# Recognition of a LytTR-Type Domain by an 81-Residue Binder

The target is an HTH LytTR-type domain-containing protein from an unclassified Bacteroidota. LytTR domains are best known as DNA-binding modules of bacterial regulators. The structures and binding outcomes described here are all computed; none has been measured.

Target sequence: MTKSNEEPLHFIKCNKELQAISLKDITYINCNGYICSIYNEEDKLIASQTKLLKNYETELEQFGFVRINRKTIINAKSIKQIDLKNRKIILTNNKIMTVSRRKLIILRKKFEN

The site poses a mixed chemical problem. The target strand around Glu6 to Phe11 offers backbone groups for pairing, and its side chains alternate between acidic and greasy. Nearby lie nonpolar Leu18 and Phe63, basic Lys51 and Lys54, and acidic Glu59 and Glu61. A binder must satisfy the backbone, cover the nonpolar patches and match the charges, all at once.

Starting binder sequence: QNNIMELSIGFQNKETGKKHGYLIIQDVKKRKVTVTELKNGKTTTETYTLKEFKKQVKNYPKKYQKVIKKQIKKFEKLLKQ

This is the structural model for those sequences.
Amino acid sequence: MTKSNEEPLHFIKCNKELQAISLKDITYINCNGYICSIYNEEDKLIASQTKLLKNYETELEQFGFVRINRKTIINAKSIKQIDLKNRKIILTNNKIMTVSRRKLIILRKKFEN
Amino acid sequence: QNNIMELSIGFQNKETGKKHGYLIIQDVKKRKVTVTELKNGKTTTETYTLKEFKKQVKNYPKKYQKVIKKQIKKFEKLLKQ
Repeated sequence: MTKSNEEPLHFIKCNKELQAISLKDITYINCNGYICSIYNEEDKLIASQTKLLKNYETELEQFGFVRINRKTIINAKSIKQIDLKNRKIILTNNKIMTVSRRKLIILRKKFEN
Repeated sequence: QNNIMELSIGFQNKETGKKHGYLIIQDVKKRKVTVTELKNGKTTTETYTLKEFKKQVKNYPKKYQKVIKKQIKKFEKLLKQ
């Protein structure tokens, strides 16, 4: 199987230049007010931006990112397990995140088919 | 910060490592669209009115045009408020 051969990137502006972040390296985005922090699989901060989480949700939806509550978008590829009873998602790096009741309904449909 | 919409689109060719992409910032208060393009290792920035930017959309790669048009429609709704 031959991979073709574009890797999607997320761009941020730093000192008049664009810095590129591979979407595969983004595990989750956590927003506190107007500052969104981007984290990788190792739970390390790789970028911060003054940007609304809604804008990230719109931009990244096509790449398999899912908003799980008011503060957090995750890469669906990083989901290890969904605990429906406790409204928790366990990521592949074992980080545990809380899913809002409304978003759990949406996630259940995507993963239970 | 209020009423700023960002769209980041682009790709890296895995074989050559070449990156091509755009950061498109739509600023409701200033009523302007700023596009920063990375191509061939060079970053360029241009600022447009919305009317000017709409004329430029056809010049973008076809794979980006749909998402750019979608973002423009959202921006137009905010500008009416």

In the starting model, the binder's strand 1 runs along this target strand, with backbone pairing from Gly10 to target Leu9, from Gln12 to target Glu7 and from Lys14 to target Asn5. Binder Phe11 covers target Glu6, Glu7 and Pro8, while Lys63, on helix 2, forms a salt bridge with target Glu6. This is the first working design.

1. The first candidate carries N2M in the leading loop and G10Y in strand 1. Introduced into this binder, N2M/G10Y is predicted to be a severe setback for binding, and the working design stays as it was. Asn2 had no steady target contact, whereas Gly10 paired through its backbone with target Leu9. The new model gives no reliable placement for either replacement. Tyrosine's bulk where glycine had no side chain may contribute, but the two mutations are not separated.

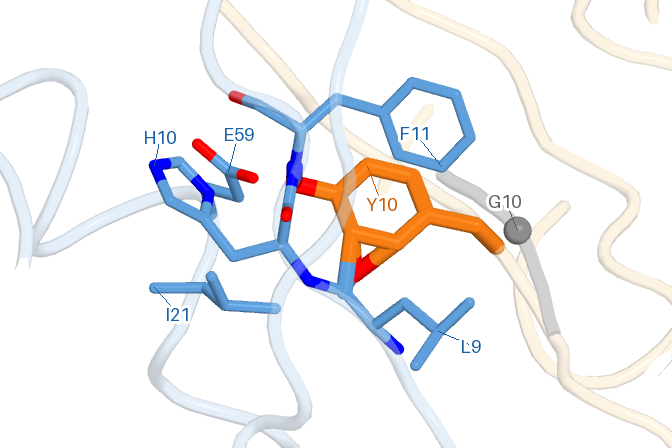
Close-up of G10Y, with the old side chain in gray, the new one in orange and target Leu9, His10, Phe11, Ile21 and Glu59 in blue. In every panel, a dashed line is a polar contact in that particular model; the discussion ignores those that don't recur across predictions.

2. The next candidate carries K74L, on helix 2. When K74L is introduced into the working design, predicted binding to the target improves, and the mutation is carried forward. Lys74 only grazed target Thr58; Leu74 instead rests against target Lys54. A likely reason is charge: leucine brings no second positive charge near that lysine.

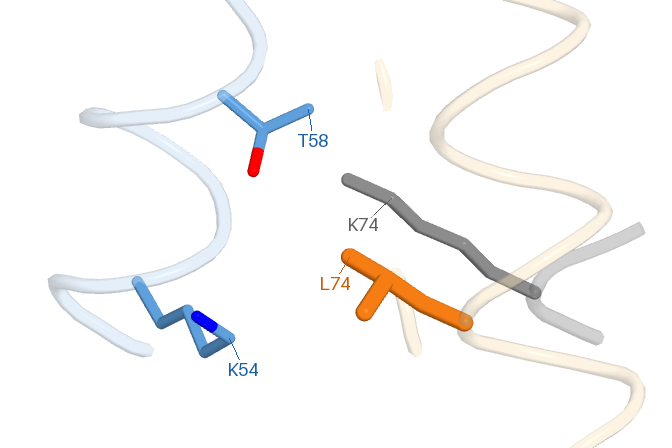
Close-up of K74L beside target Lys54 and Thr58.

3. Also on helix 2, this candidate carries V67T. Should the binder carry V67T, its affinity for the target is predicted to hold roughly steady, so the mutation is not adopted. Val67 lies against target Thr58, while Thr67 makes only slight contact with target Gln62. The two side chains are similar in size, which may be why so little changes.

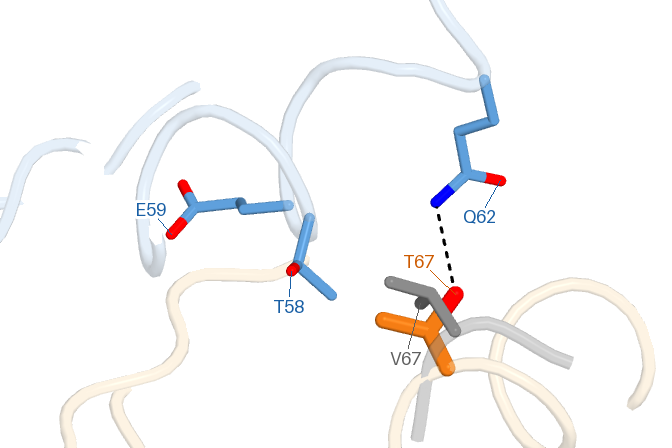
Close-up of V67T, with target Thr58, Glu59 and Gln62.

4. Here Q12R in strand 1 is joined by L38I in strand 3. Introduced into this binder, Q12R/L38I is predicted to be a large improvement for binding, and both mutations enter the working design. Position 12 keeps its backbone pairing with target Glu7 and its contact with target Leu9, and Arg12 adds a salt bridge with Glu7. Ile38 touches target Phe11 and Leu18, where Leu38 touched only Phe11. Binder Glu6 and Ser8 also gain backbone hydrogen bonds, although Leu23 and Thr36 lose contacts. Opposite charges at position 12 probably help, but the credit remains shared.

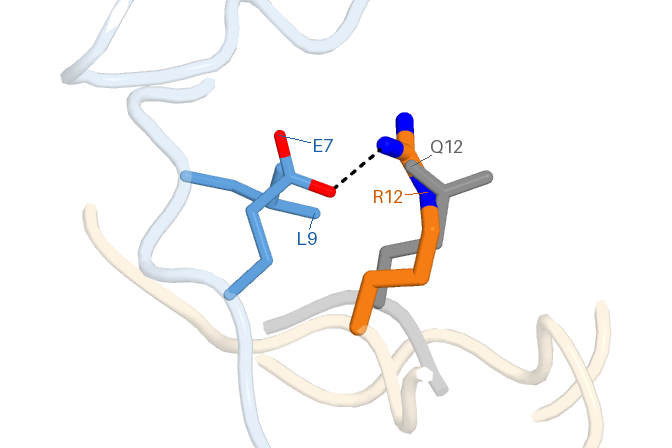
Close-up of Q12R, with target Glu7 and Leu9.

5. Two strand 1 positions change in this candidate: L7P and F11W. When L7P/F11W is introduced into the working design, predicted binding to the target declines sharply, and neither mutation is kept. Leu7 packed on target Glu59; Pro7 has only light contacts with target Lys51, Asn55 and Glu59. Phe11 covered target Glu6, Pro8 and Phe63, but Trp11 retains only Glu6. Binder Met5 gains target Leu52, while binder Glu6 loses its backbone bond to target Asn55. Proline, which lacks a backbone N–H, may disturb the strand, though Trp11 could share the blame.

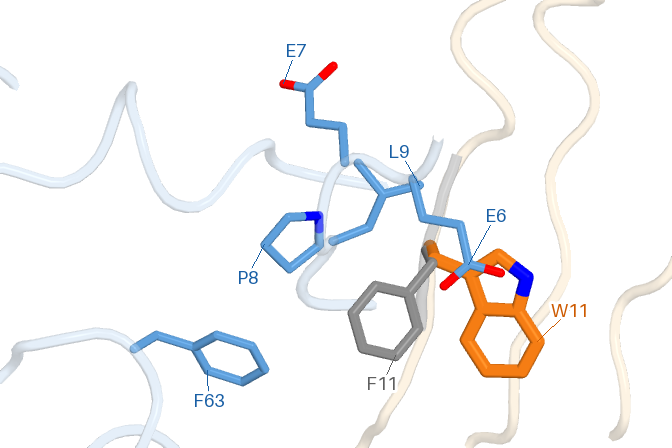
Close-up of F11W, with target Glu6, Glu7, Pro8, Leu9 and Phe63.

6. This candidate pairs E6D with F11M, again in strand 1. Should the binder carry E6D/F11M, its affinity for the target is predicted to fall far, and the working design stands. Glu6 used its backbone to bond target Lys51 and Asn55; Asp6 instead forms a salt bridge with Lys51. Met11 keeps Phe11's contacts with target Glu6, Pro8 and Phe63 and adds Thr2. These local contacts do not explain the result. Nearby, however, Ser8 loses hydrogen bonds to target His10, Phe11 and Lys51, a plausible part of the cost.

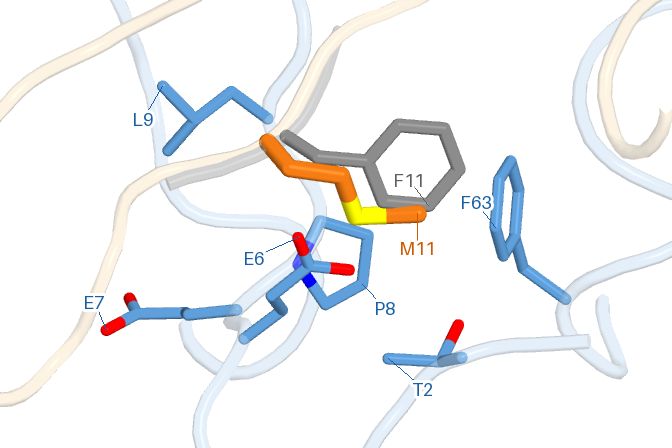
Close-up of F11M, with target Thr2, Glu6, Glu7, Pro8, Leu9 and Phe63.

7. The mutations are K14L, in the loop after strand 1, and I38V, in strand 3. Introduced into this binder, K14L/I38V is predicted to be a major setback for binding, and it is set aside. Leu14 keeps the backbone pairing with target Asn5 and the packing on target Asn5, Glu6 and Glu7, but loses the lysine side chain's hydrogen bond to the backbone of target Ser4. Val38 keeps target Leu18 but loses Phe11. Leucine's nonpolar side chain cannot replace the lost hydrogen bond, which may matter; the smaller Val38 may matter too.

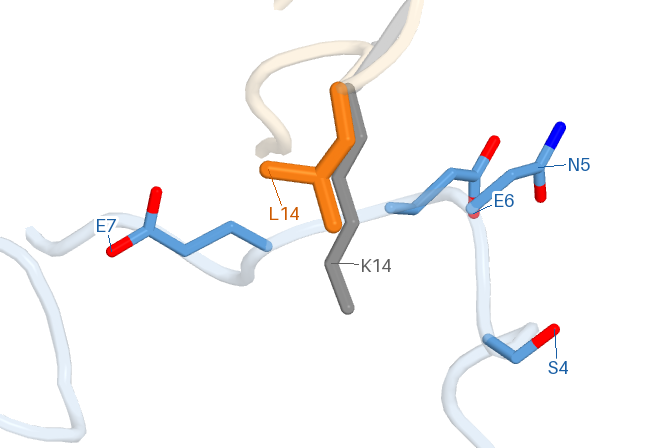
Close-up of K14L, with target Ser4, Asn5, Glu6 and Glu7.

8. A single mutation, S8I, falls in the middle of strand 1. When S8I is introduced into the working design, predicted binding to the target declines steeply, and serine is retained. Ser8 is a hub: its backbone bonds target His10, Phe11 and Glu59, and its side chain bonds His10, Lys51, Glu59 and the backbone of Phe11. With Ile8, the model finds no dependable arrangement. The larger side chain may not fit so crowded a position.

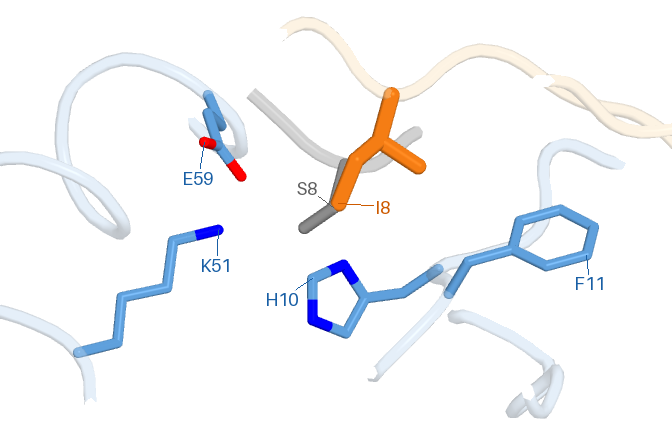
Close-up of S8I, with target His10, Phe11, Lys51 and Glu59.

9. The same position now receives glutamine, as S8Q. Should the binder carry S8Q, its affinity for the target is predicted to fall far, and Ser8 remains. Again the serine's network with target His10, Phe11, Lys51 and Glu59 is replaced by a model too uncertain to read. Glutamine is polar and can form hydrogen bonds, so polarity alone does not seem to suffice. Its size, like isoleucine's, is the likelier difficulty.

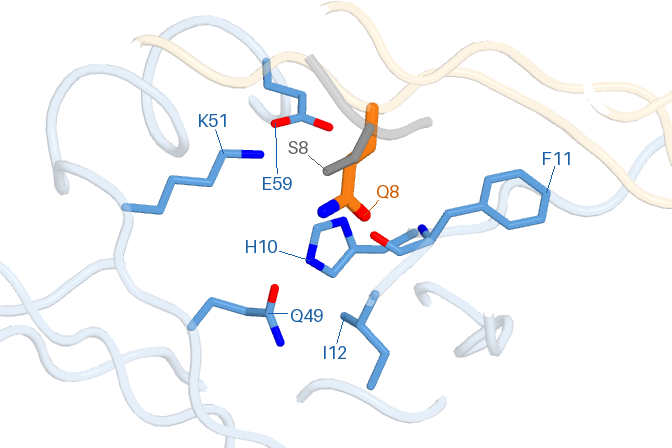
S8Q laid onto the earlier design's pose, with target His10, Phe11, Ile12, Gln49, Lys51 and Glu59.

10. This candidate combines N2F in the leading loop with L23I in strand 2. Introduced into this binder, N2F/L23I is predicted to be an improvement for binding, and both mutations are carried forward. Asn2 bonded and packed against target Tyr34; Phe2 rests on target Thr50 instead. Leu23 merely brushed target Lys13 and Leu18, whereas Ile23 packs on target Phe11. Binder Glu6 gains a hydrogen bond to target Gln49 and Lys19 gains contact with Ala20, while Ser8 loses its side-chain bond to Glu59. Added nonpolar contact is a reasonable explanation, but the two mutations cannot be ranked.

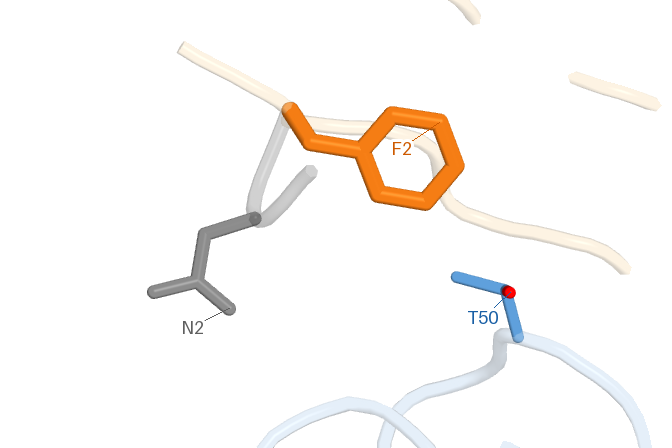
Close-up of N2F beside target Thr50, with the old binder laid onto the new pose.

11. The mutations here are F11Y in strand 1 and T47I in strand 4. When F11Y/T47I is introduced into the working design, predicted binding to the target holds about steady, and the design is left unchanged. Tyr11 touches the same target residues as Phe11: Thr2, Glu6, Pro8 and Phe63. Position 47 has no steady target contact before or after. Ser8 regains a hydrogen bond to target Glu59, without a clear overall gain. The aromatic ring common to Phe and Tyr probably preserves the packing.

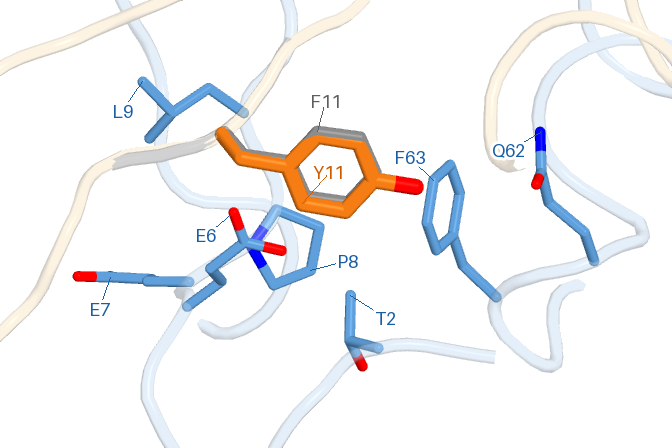
Close-up of F11Y, with target Thr2, Glu6, Glu7, Pro8, Leu9, Gln62 and Phe63.

12. R12S in strand 1 is combined with G21R in strand 2. Should the binder carry R12S/G21R, its affinity for the target is predicted to fall far, and neither mutation is adopted. Arg12 paired with target Glu7 through both backbone and charge and also covered Leu9; Gly21 made only faint contact with target Phe11. No trustworthy interface emerges for the new pair. Serine cannot supply arginine's positive charge, a probable loss, but the bulky Arg21 may be equally to blame.

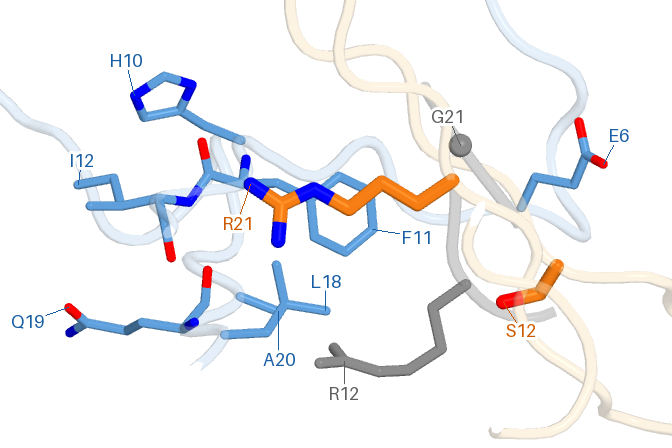
R12S and G21R laid onto the earlier design's pose, with target Glu6, His10, Phe11, Ile12, Leu18, Gln19 and Ala20.

13. Two loop positions change: F2S and K14D. Introduced into this binder, F2S/K14D is predicted to be a setback for binding, and the working design stays in place. Phe2's packing on target Thr50 gives way to a slight touch on Tyr34. Asp14 keeps the backbone pairing with target Asn5 but loses the side-chain bond to Ser4 and the packing on Glu6 and Glu7. It also sits close to Glu7, where two negative charges should repel. That may explain part of the decline, alongside the loss of Phe2.

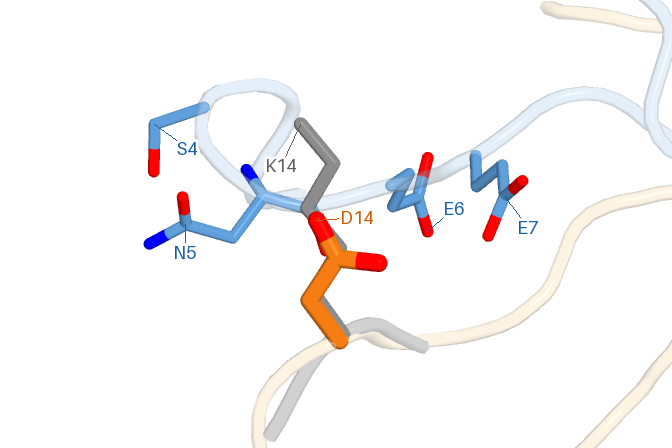
Close-up of K14D, with target Ser4, Asn5, Glu6 and Glu7.

14. F11Y now appears alone. When F11Y is introduced into the working design, predicted binding to the target again holds about steady, and phenylalanine is kept. Both side chains pack on target Thr2, Glu6, Pro8 and Phe63. With no accompanying mutation, this result supports the view that either aromatic ring serves here, and that the added hydroxyl brings no clear benefit.

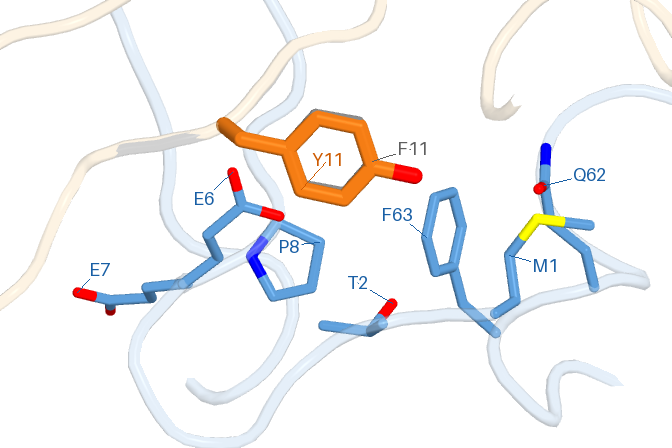
Close-up of F11Y on its own, with target Met1, Thr2, Glu6, Glu7, Pro8, Gln62 and Phe63.

15. Strand 1 changes at two places, through G10S and R12Q. Should the binder carry G10S/R12Q, its affinity for the target is predicted to fall far, and both original residues stay. Gly10's backbone pairing with target Leu9 and Arg12's salt bridge with target Glu7 no longer appear in any dependable model. Glutamine lacks arginine's charge, which may weaken this end of the strand. Yet the starting design also had Gln12 and a readable interface, so Ser10 may well contribute.

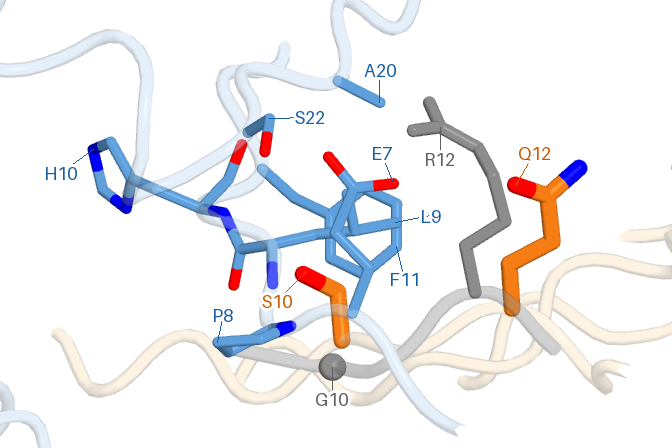
G10S and R12Q laid onto the earlier design's pose, with target Glu7, Pro8, Leu9, His10, Phe11, Ala20 and Ser22.

16. The loop positions return as F2Y and K14S. Introduced into this binder, F2Y/K14S is predicted to be a roughly neutral change for binding, and it is not carried forward. Tyr2 gains contacts, packing on target Tyr34, Thr50, Lys51 and Leu52 and bonding the backbone of Thr50. Ser14 keeps the backbone pairing with target Asn5 and bonds that residue's backbone through its side chain, but gives up Ser4, Glu6 and Glu7. Gains at one position may offset losses at the other.

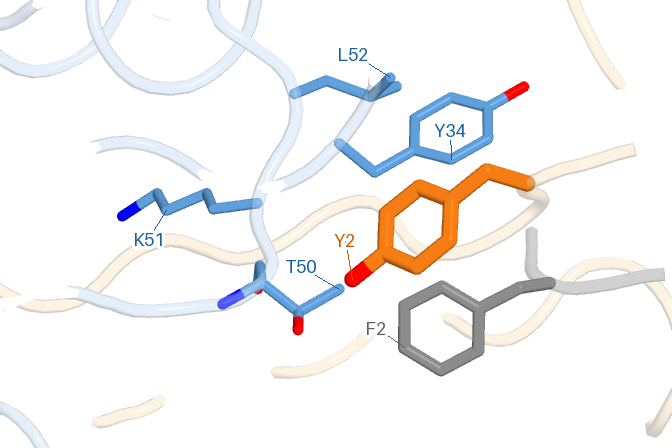
Close-up of F2Y, with target Tyr34, Thr50, Lys51 and Leu52.

17. K19E reverses a charge in strand 2. When K19E is introduced into the working design, predicted binding to the target holds about steady, and lysine remains. Lys19 packs on target Leu9 and Ala20; Glu19 keeps only Leu9. Neither side chain forms a salt bridge with the target, which may be why the reversal matters so little.

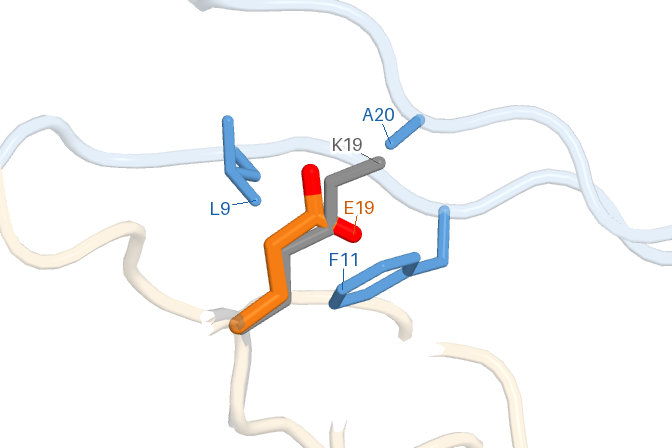
Close-up of K19E, with target Leu9, Phe11 and Ala20.

18. This candidate carries L7F in strand 1 and K63D on helix 2. Should the binder carry L7F/K63D, its affinity for the target is predicted to fall far, and the working design is retained. Phe7 packs on target Glu59, which Leu7 only skimmed. Lys63 formed a salt bridge with target Glu6; Asp63 touches Met1 instead. Binder Glu6 and Ser8 also lose backbone hydrogen bonds to target Asn55, His10 and Phe11. Replacing a positive charge with a negative one near Glu6 is a likely cost, though Phe7 may add to it.

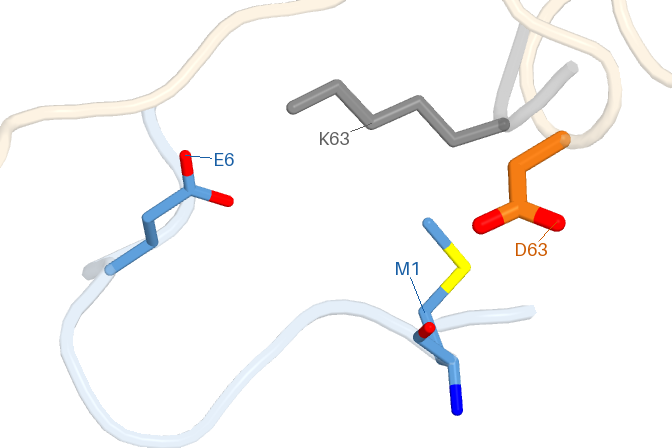
Close-up of K63D, with target Met1 and Glu6.

The overall best is the candidate from paragraph 10, which carries N2F, Q12R, L23I, L38I and K74L. It is predicted to bind far better than the starting design.

Final binder sequence: QFNIMELSIGFRNKETGKKHGYIIIQDVKKRKVTVTEIKNGKTTTETYTLKEFKKQVKNYPKKYQKVIKKQIKLFEKLLKQ

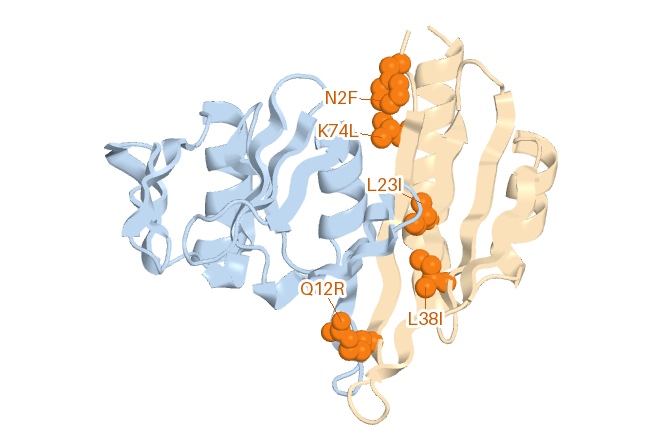
The whole final complex, with the target in pale blue, the binder in pale orange and the side chains that differ from the start as orange spheres.

What this target wants, as far as the predictions show, is a well-paired strand with the right side chains on either side of it. Strand 1 carries most of the interface. Position 8 favors small, polar serine; two larger residues, each tested alone, are both predicted to be far worse. Glycine is favored at position 10, though its replacements by tyrosine and serine came only in pairs. Position 11 favors an aromatic ring, with Phe and Tyr about equal; Trp and Met appear only in pairs that fare badly.

Charge matters beside the target's acidic residues. The predictions favor arginine at position 12, facing Glu7, and lysine at position 63, facing Glu6, although every test of either position included a second mutation. Position 14 appears to suit a polar side chain such as Lys or Ser, while Asp and Leu both occur in losing pairs.

Around the strand, nonpolar side chains do useful work. An aromatic residue at position 2 and isoleucine at positions 23 and 38 are favored, with shared credit, for covering Thr50, Phe11 and Leu18. Leucine at position 74, tested alone, suits the surface near Lys54. Positions 19 and 67 look tolerant of the single changes tried. The predictions advise against bulk at positions 8 and 10, proline in strand 1, and negative charge facing Glu6 or Glu7.